# Side-chain swaps in a minibinder against a DUF2290 protein

The target was a DUF2290 domain-containing protein from Alphaproteobacteria.

Target sequence: MKERDFSKEIRNAWSLVDKKLEIGRSAICLNSLAIDAAVRDVFLSEESSYADIYRCALSRSSYNFILKDYSYFQFTWNSSDDWRLAFFPNPWLAGNQTALQSLEEWETMESEGILADEDVSALLDDMPYISAVPPIRFEYSRNQYKEIRHPCAHFHIGRHTENRWSSSLLIGPEAFVSLISSQYYATEWSALSRFSSEFSEYCIDEKFMEIVSNLKFCPDFSENEKRLFHFGKG

Starting binder: MKVEQYKKGDLLAVRIINGDKEDTIYYPKEDSFFLRLIAYQMIKEHLLDSDIEAVYLKEKNGKYHFKFKTKDGSKIKLEKVEVEEE

All structures and binding outcomes here were computed, not measured.

## Round 1: I25K/L37I/Y40G/Y56N

The binder's Leu37 and Tyr40 shared target Val120, Tyr56 touched target Asp117, and Ile25 had no steady partner. Engineered into the starting design, these swaps loosened predicted binding and were dropped. The variant could not be placed reliably. Glycine removes a ring and favors helices poorly, which may have contributed.

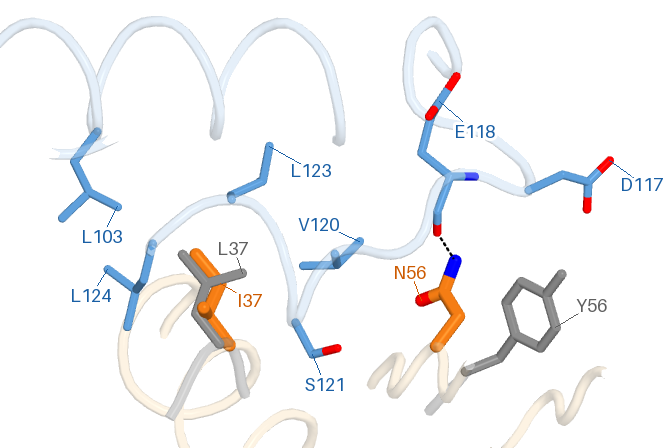
L37I and Y56N near target Asp117, Val120 and Leu123, with old side chains gray, new ones orange and target residues blue. Here and below, any dashes link polar atoms that lie close in one sampled model; a bond that most other predictions lack is treated as absent in the text.

## Round 2: Y27L/I38R/E45Q/K69R

Binder Ile38 nestled among target Arg55, Leu58, Trp92 and Leu124. Glu45 and Lys69 formed salt bridges with target Arg55 and Glu118, respectively, while Tyr27 grazed target Ser59. With these swaps, the binder was predicted to bind far less readily, so none was kept. Its position became uncertain, plausibly because Arg38 brought positive charge into a greasy site beside Arg55.

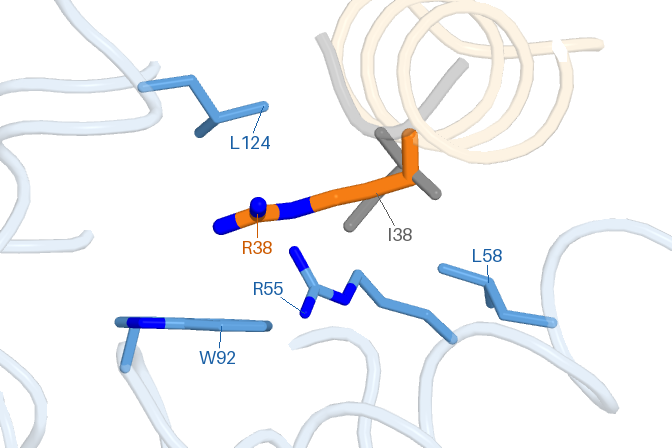
I38R with target Arg55, Leu58, Trp92 and Leu124.

## Round 3: F34R/E45A

Binder Phe34 lay against target Tyr70, Asn90, Leu93 and Leu103, and Glu45 paired with target Arg55. The variant engaged the target far less strongly than the running best in the prediction and was discarded. No dependable complex emerged. Burying a charge in place of the ring and forfeiting the salt bridge could both have been costly.

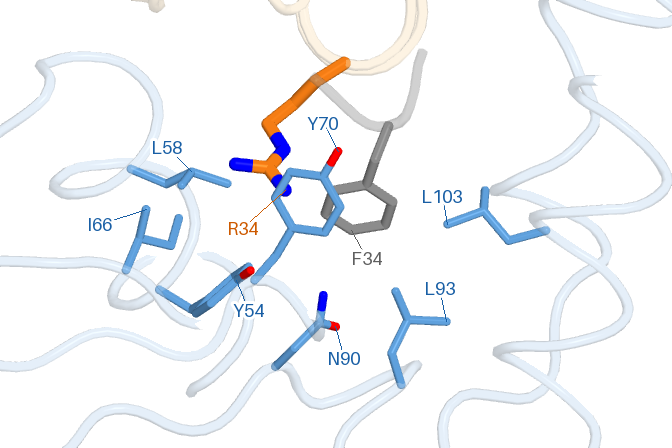
F34R, laid onto the earlier design's pose, near target Tyr70, Leu93 and Leu103.

## Round 4: F34Y/Q41R

These swaps replaced the same ring and binder Gln41, which hydrogen-bonded to target Arg55 and Asp125. Predicted affinity fell steeply relative to the running best, which stood. The binding mode was unresolved. Tyrosine's hydroxyl may have lacked room, or Arg41 may have been repelled by target Arg55.

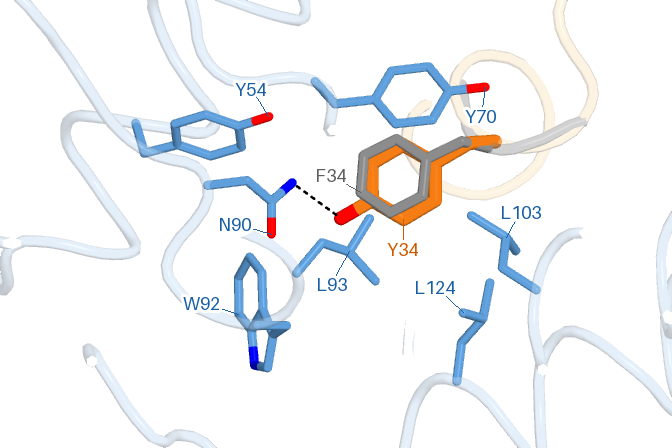
F34Y among target Tyr70, Asn90, Trp92 and Leu93.

## Round 5: F34P/A54I

Binder Phe34 occupied its largely hydrophobic pocket, and Ala54 rested on target Glu118. Introduced into the running best, the pair greatly loosened predicted binding and was rejected. The model gave no trustworthy placement. Proline probably left the pocket underfilled and may have disturbed the helix.

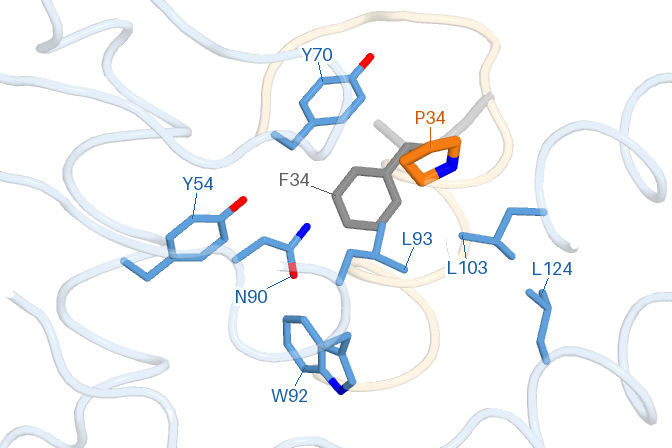
F34P among target Tyr70, Trp92, Leu93 and Leu103.

## Round 6: Y26K/Y27L/L35Q/S50E

Binder Tyr26 leaned on target Arg60, Tyr27 skimmed target Ser59, and Leu35 touched target Leu58. Ser50 had no lasting contact. The binder was now predicted to bind more readily, and the variant became the running best.

Lys26 formed backbone hydrogen bonds with target Ser59 and Ser61, despite the like charge of Arg60 nearby, and Leu27 settled against Ser59. Gln35 kept Leu58, reached Tyr70 and hydrogen-bonded to Tyr63 on the target, while Glu50 stayed unengaged. Binder Phe34 gained target Tyr54 and Leu58, though Ser32 and Gln41 lost hydrogen bonds. Better backbone pairing and Gln35's polar contact may explain the gain, but no swap was tested alone.

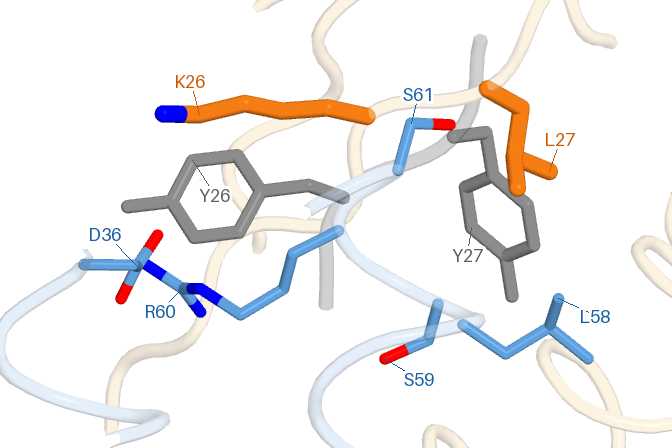
Y26K and Y27L beside target Ser59, Arg60 and Ser61.

## Round 7: T24N/F33I/I38F/E45K

Binder Phe33 lay across target Leu103, Trp106, Glu107 and Glu110. Ile38 and Glu45 both met target Arg55, and Thr24 made a backbone hydrogen bond with target Arg60. The modelled variant engaged the target much less strongly than the running best and was set aside. Its placement was unreliable. Likely liabilities included the lost ring at 33, crowding at 38 and a lysine facing Arg55.

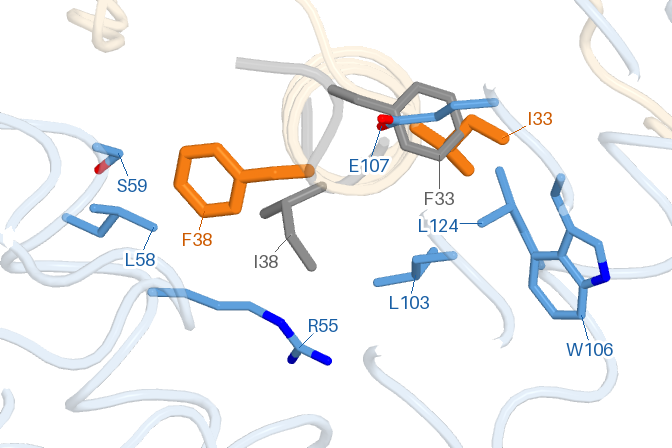
F33I and I38F near target Arg55, Leu58, Leu103 and Trp106.

## Round 8: F34A/V55I

Binder Phe34 by now also reached target Trp92 and Leu124, and Val55 made a backbone hydrogen bond with target Ser121. Computed affinity dropped sharply, so the running best was unchanged. No convincing complex was found. Alanine would leave most of the pocket empty, a likelier cause than the modest change at 55.

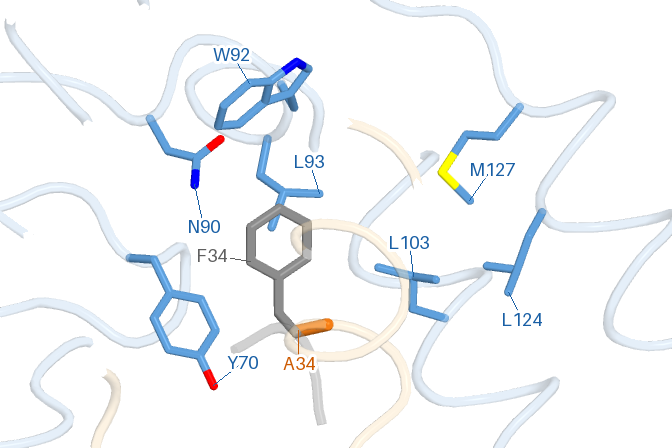
F34A among target Tyr70, Trp92, Leu93 and Leu124.

## Round 9: I38V/F66L

Binder Ile38 touched target Arg55, Leu58 and Trp92, whereas Phe66 had no steady target contact. Built into the running best, these swaps tightened predicted binding, and both were carried forward.

Val38 kept Arg55 and Leu58 and traded Trp92 for Leu124, while Leu66 remained out of contact. Binder Asp31 gained a salt bridge with target Arg25, and Phe33 a backbone hydrogen bond with target Tyr70. The smaller valine may have let the helix seat better, although an indirect effect of Leu66 could not be excluded.

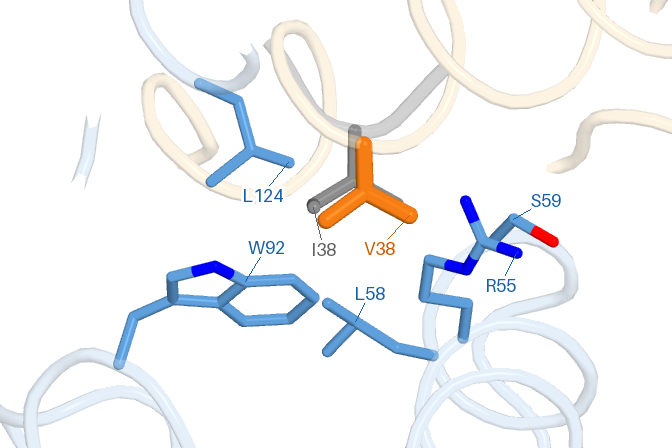
I38V with target Arg55, Leu58, Trp92 and Leu124.

## Round 10: M42Q/K69Y

Binder Met42 rested against target Arg55, and Lys69 formed a salt bridge with target Glu118. Carrying both swaps, the binder was expected to bind far less readily, and neither was retained.

Gln42 still touched Arg55. Tyr69 contacted Glu118 and hydrogen-bonded to target Asp117 but could not supply the charge pair. Elsewhere, binder Asp23 lost its salt bridge with target Arg60, and Lys26 its backbone bond with target Ser59. These losses apparently outweighed the new contacts.

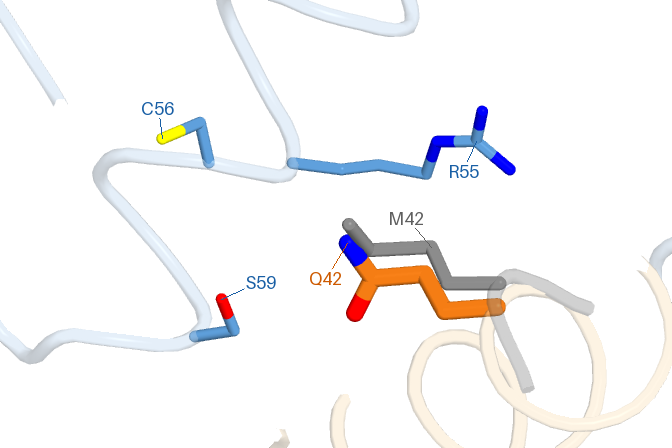
M42Q near target Arg55, Cys56 and Ser59.

## Round 11: K26D/K44F

Binder Lys26 paired through its backbone with target Ser59 and Ser61. Lys44 bonded to the backbone of target Ser121 and formed a salt bridge with Asp125. The variant was predicted to engage far less strongly than the running best and was abandoned. It had no well-defined position. Phenylalanine could not reproduce Lys44's polar bonds, and aspartate, though complementary to target Arg60, tends to destabilize strands.

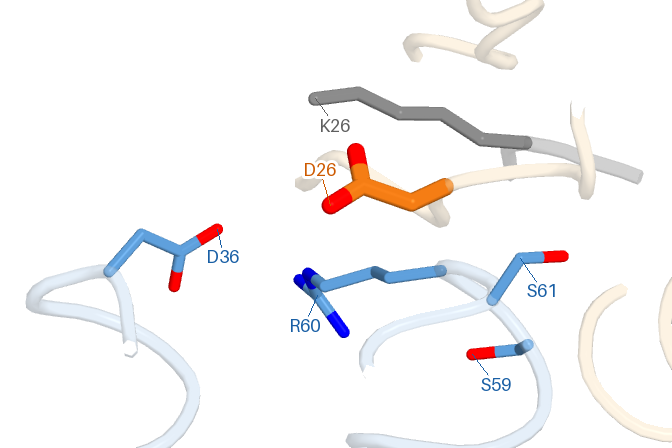
K26D, laid onto the earlier design's pose, near target Ser59, Arg60 and Ser61.

## Round 12: T24I/S74K

Binder Thr24 only brushed target Ser59 and Arg60, and Ser74 had no stable partner. Predicted affinity decreased greatly, leaving the running best in place.

Ile24 was just as marginal, and Lys74 found no partner. Binder Phe33, Phe34 and Gln35 lost contacts with target Tyr70, Met127 and the Leu58 backbone, respectively. The swapped residues' own contacts did not explain so large a decline.

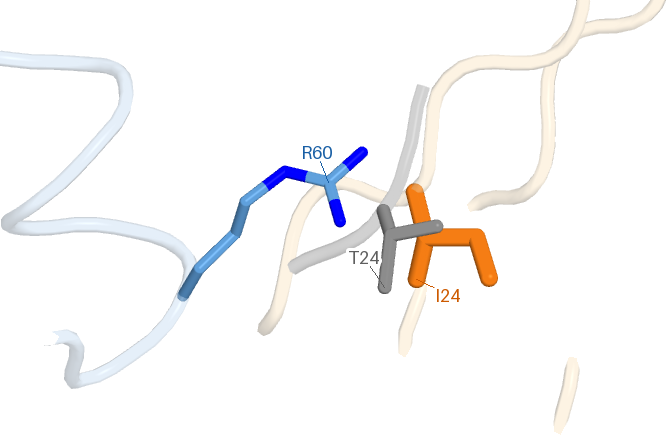
T24I beside target Arg60.

## Round 13: T24I/V38I

Here the lightly engaged Thr24 changed along with binder Val38, which touched target Arg55, Leu58 and Leu124. Placed in the running best, the pair loosened predicted binding considerably and was not adopted.

Ile38 regained target Trp92, and Ile24 only skimmed target Arg60. However, binder Leu11 lost target Ser61, and Lys26 lost Arg60 and its backbone bond with Ser59. Because T24I also appeared in round 12, it was a suspect, so the extra bulk at 38 could not be singled out.

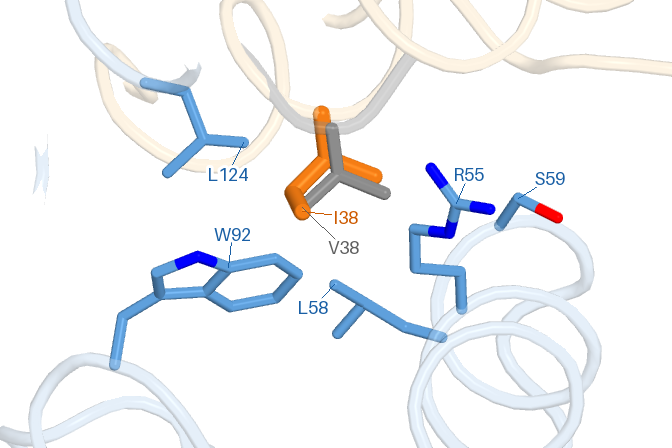
V38I with target Arg55, Leu58, Trp92 and Leu124.

## Round 14: L11T/K26Q/L27N/F33R

Binder Leu11, Lys26 and Leu27 lined the target's Ser59–Ser61 stretch, while Phe33 covered target Leu103, Trp106 and Leu123. The altered binder bound far less readily in the prediction and was discarded. Its location was ambiguous. Replacing nonpolar side chains with polar ones probably weakened both patches, even with target glutamates near Arg33.

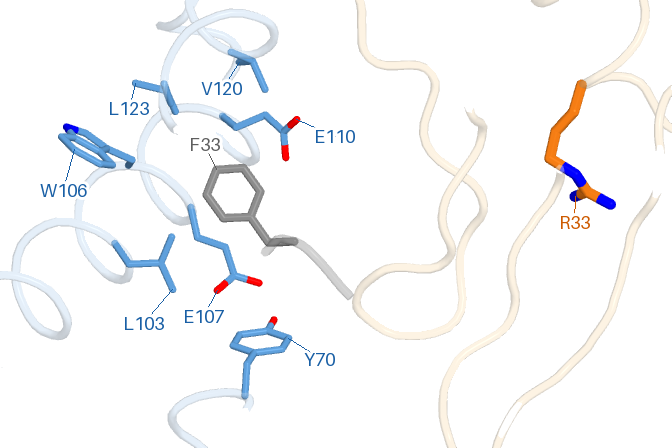
F33R, laid onto the earlier design's pose, near target Leu103, Trp106, Glu107 and Glu110.

## Round 15: F34V/Q35L

Binder Phe34 filled its pocket, and Gln35 hydrogen-bonded to target Tyr63 and the Leu58 backbone. The variant's computed engagement was far weaker than that of the running best, which was retained. No credible arrangement emerged. Valine was probably too small for the pocket, and leucine could not make glutamine's side-chain hydrogen bonds.

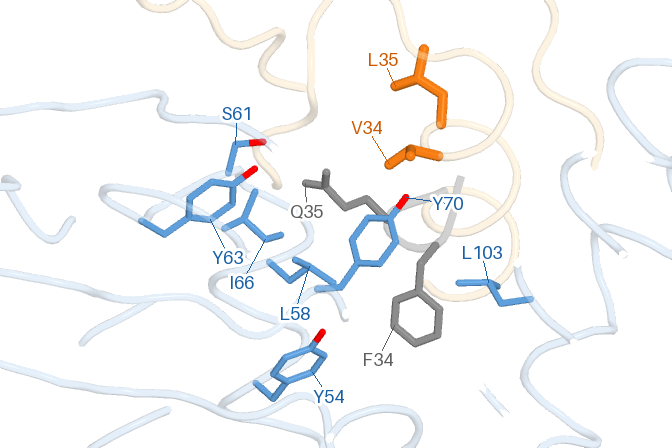
F34V and Q35L, laid onto the earlier design's pose, near target Leu58, Tyr63 and Tyr70.

## The final design

The best design came from round 9 and carried Y26K/Y27L/L35Q/I38V/S50E/F66L. It was predicted to bind far better than the start, with a confidently modelled interface.

Final binder: MKVEQYKKGDLLAVRIINGDKEDTIKLPKEDSFFQRLVAYQMIKEHLLDEDIEAVYLKEKNGKYHLKFKTKDGSKIKLEKVEVEEE

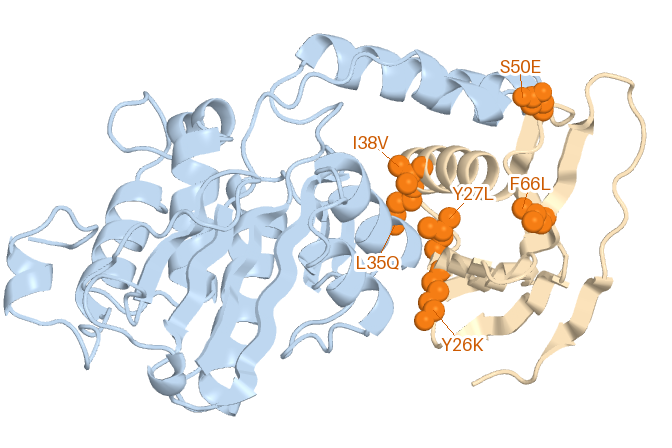
The final complex, with the target pale blue, the binder pale orange and side chains that differ from the start as orange spheres.

## What this target wants

The predictions favored a binder helix with a hydrophobic center: Phe34 in the pocket around target Tyr70, Trp92 and Leu93, Phe33 against target Trp106, and Leu37 and Tyr40 over target Val120. Every variant replacing either phenylalanine fared much worse, though always alongside other swaps. Position 38 appeared to suit a compact aliphatic residue such as valine, rather than arginine or phenylalanine.

Around that center, the favored design had Gln35 hydrogen-bonding to target Tyr63 and the backbone of residue 26 pairing with target Ser59 and Ser61. Binder Asp23, Asp31 and Glu45 met target arginines, while Arg36, Lys44, Lys58 and Lys69 met target acids. The predictions argued against shrinking or charging the aromatic anchors, breaking these salt bridges, or placing isoleucine at 24.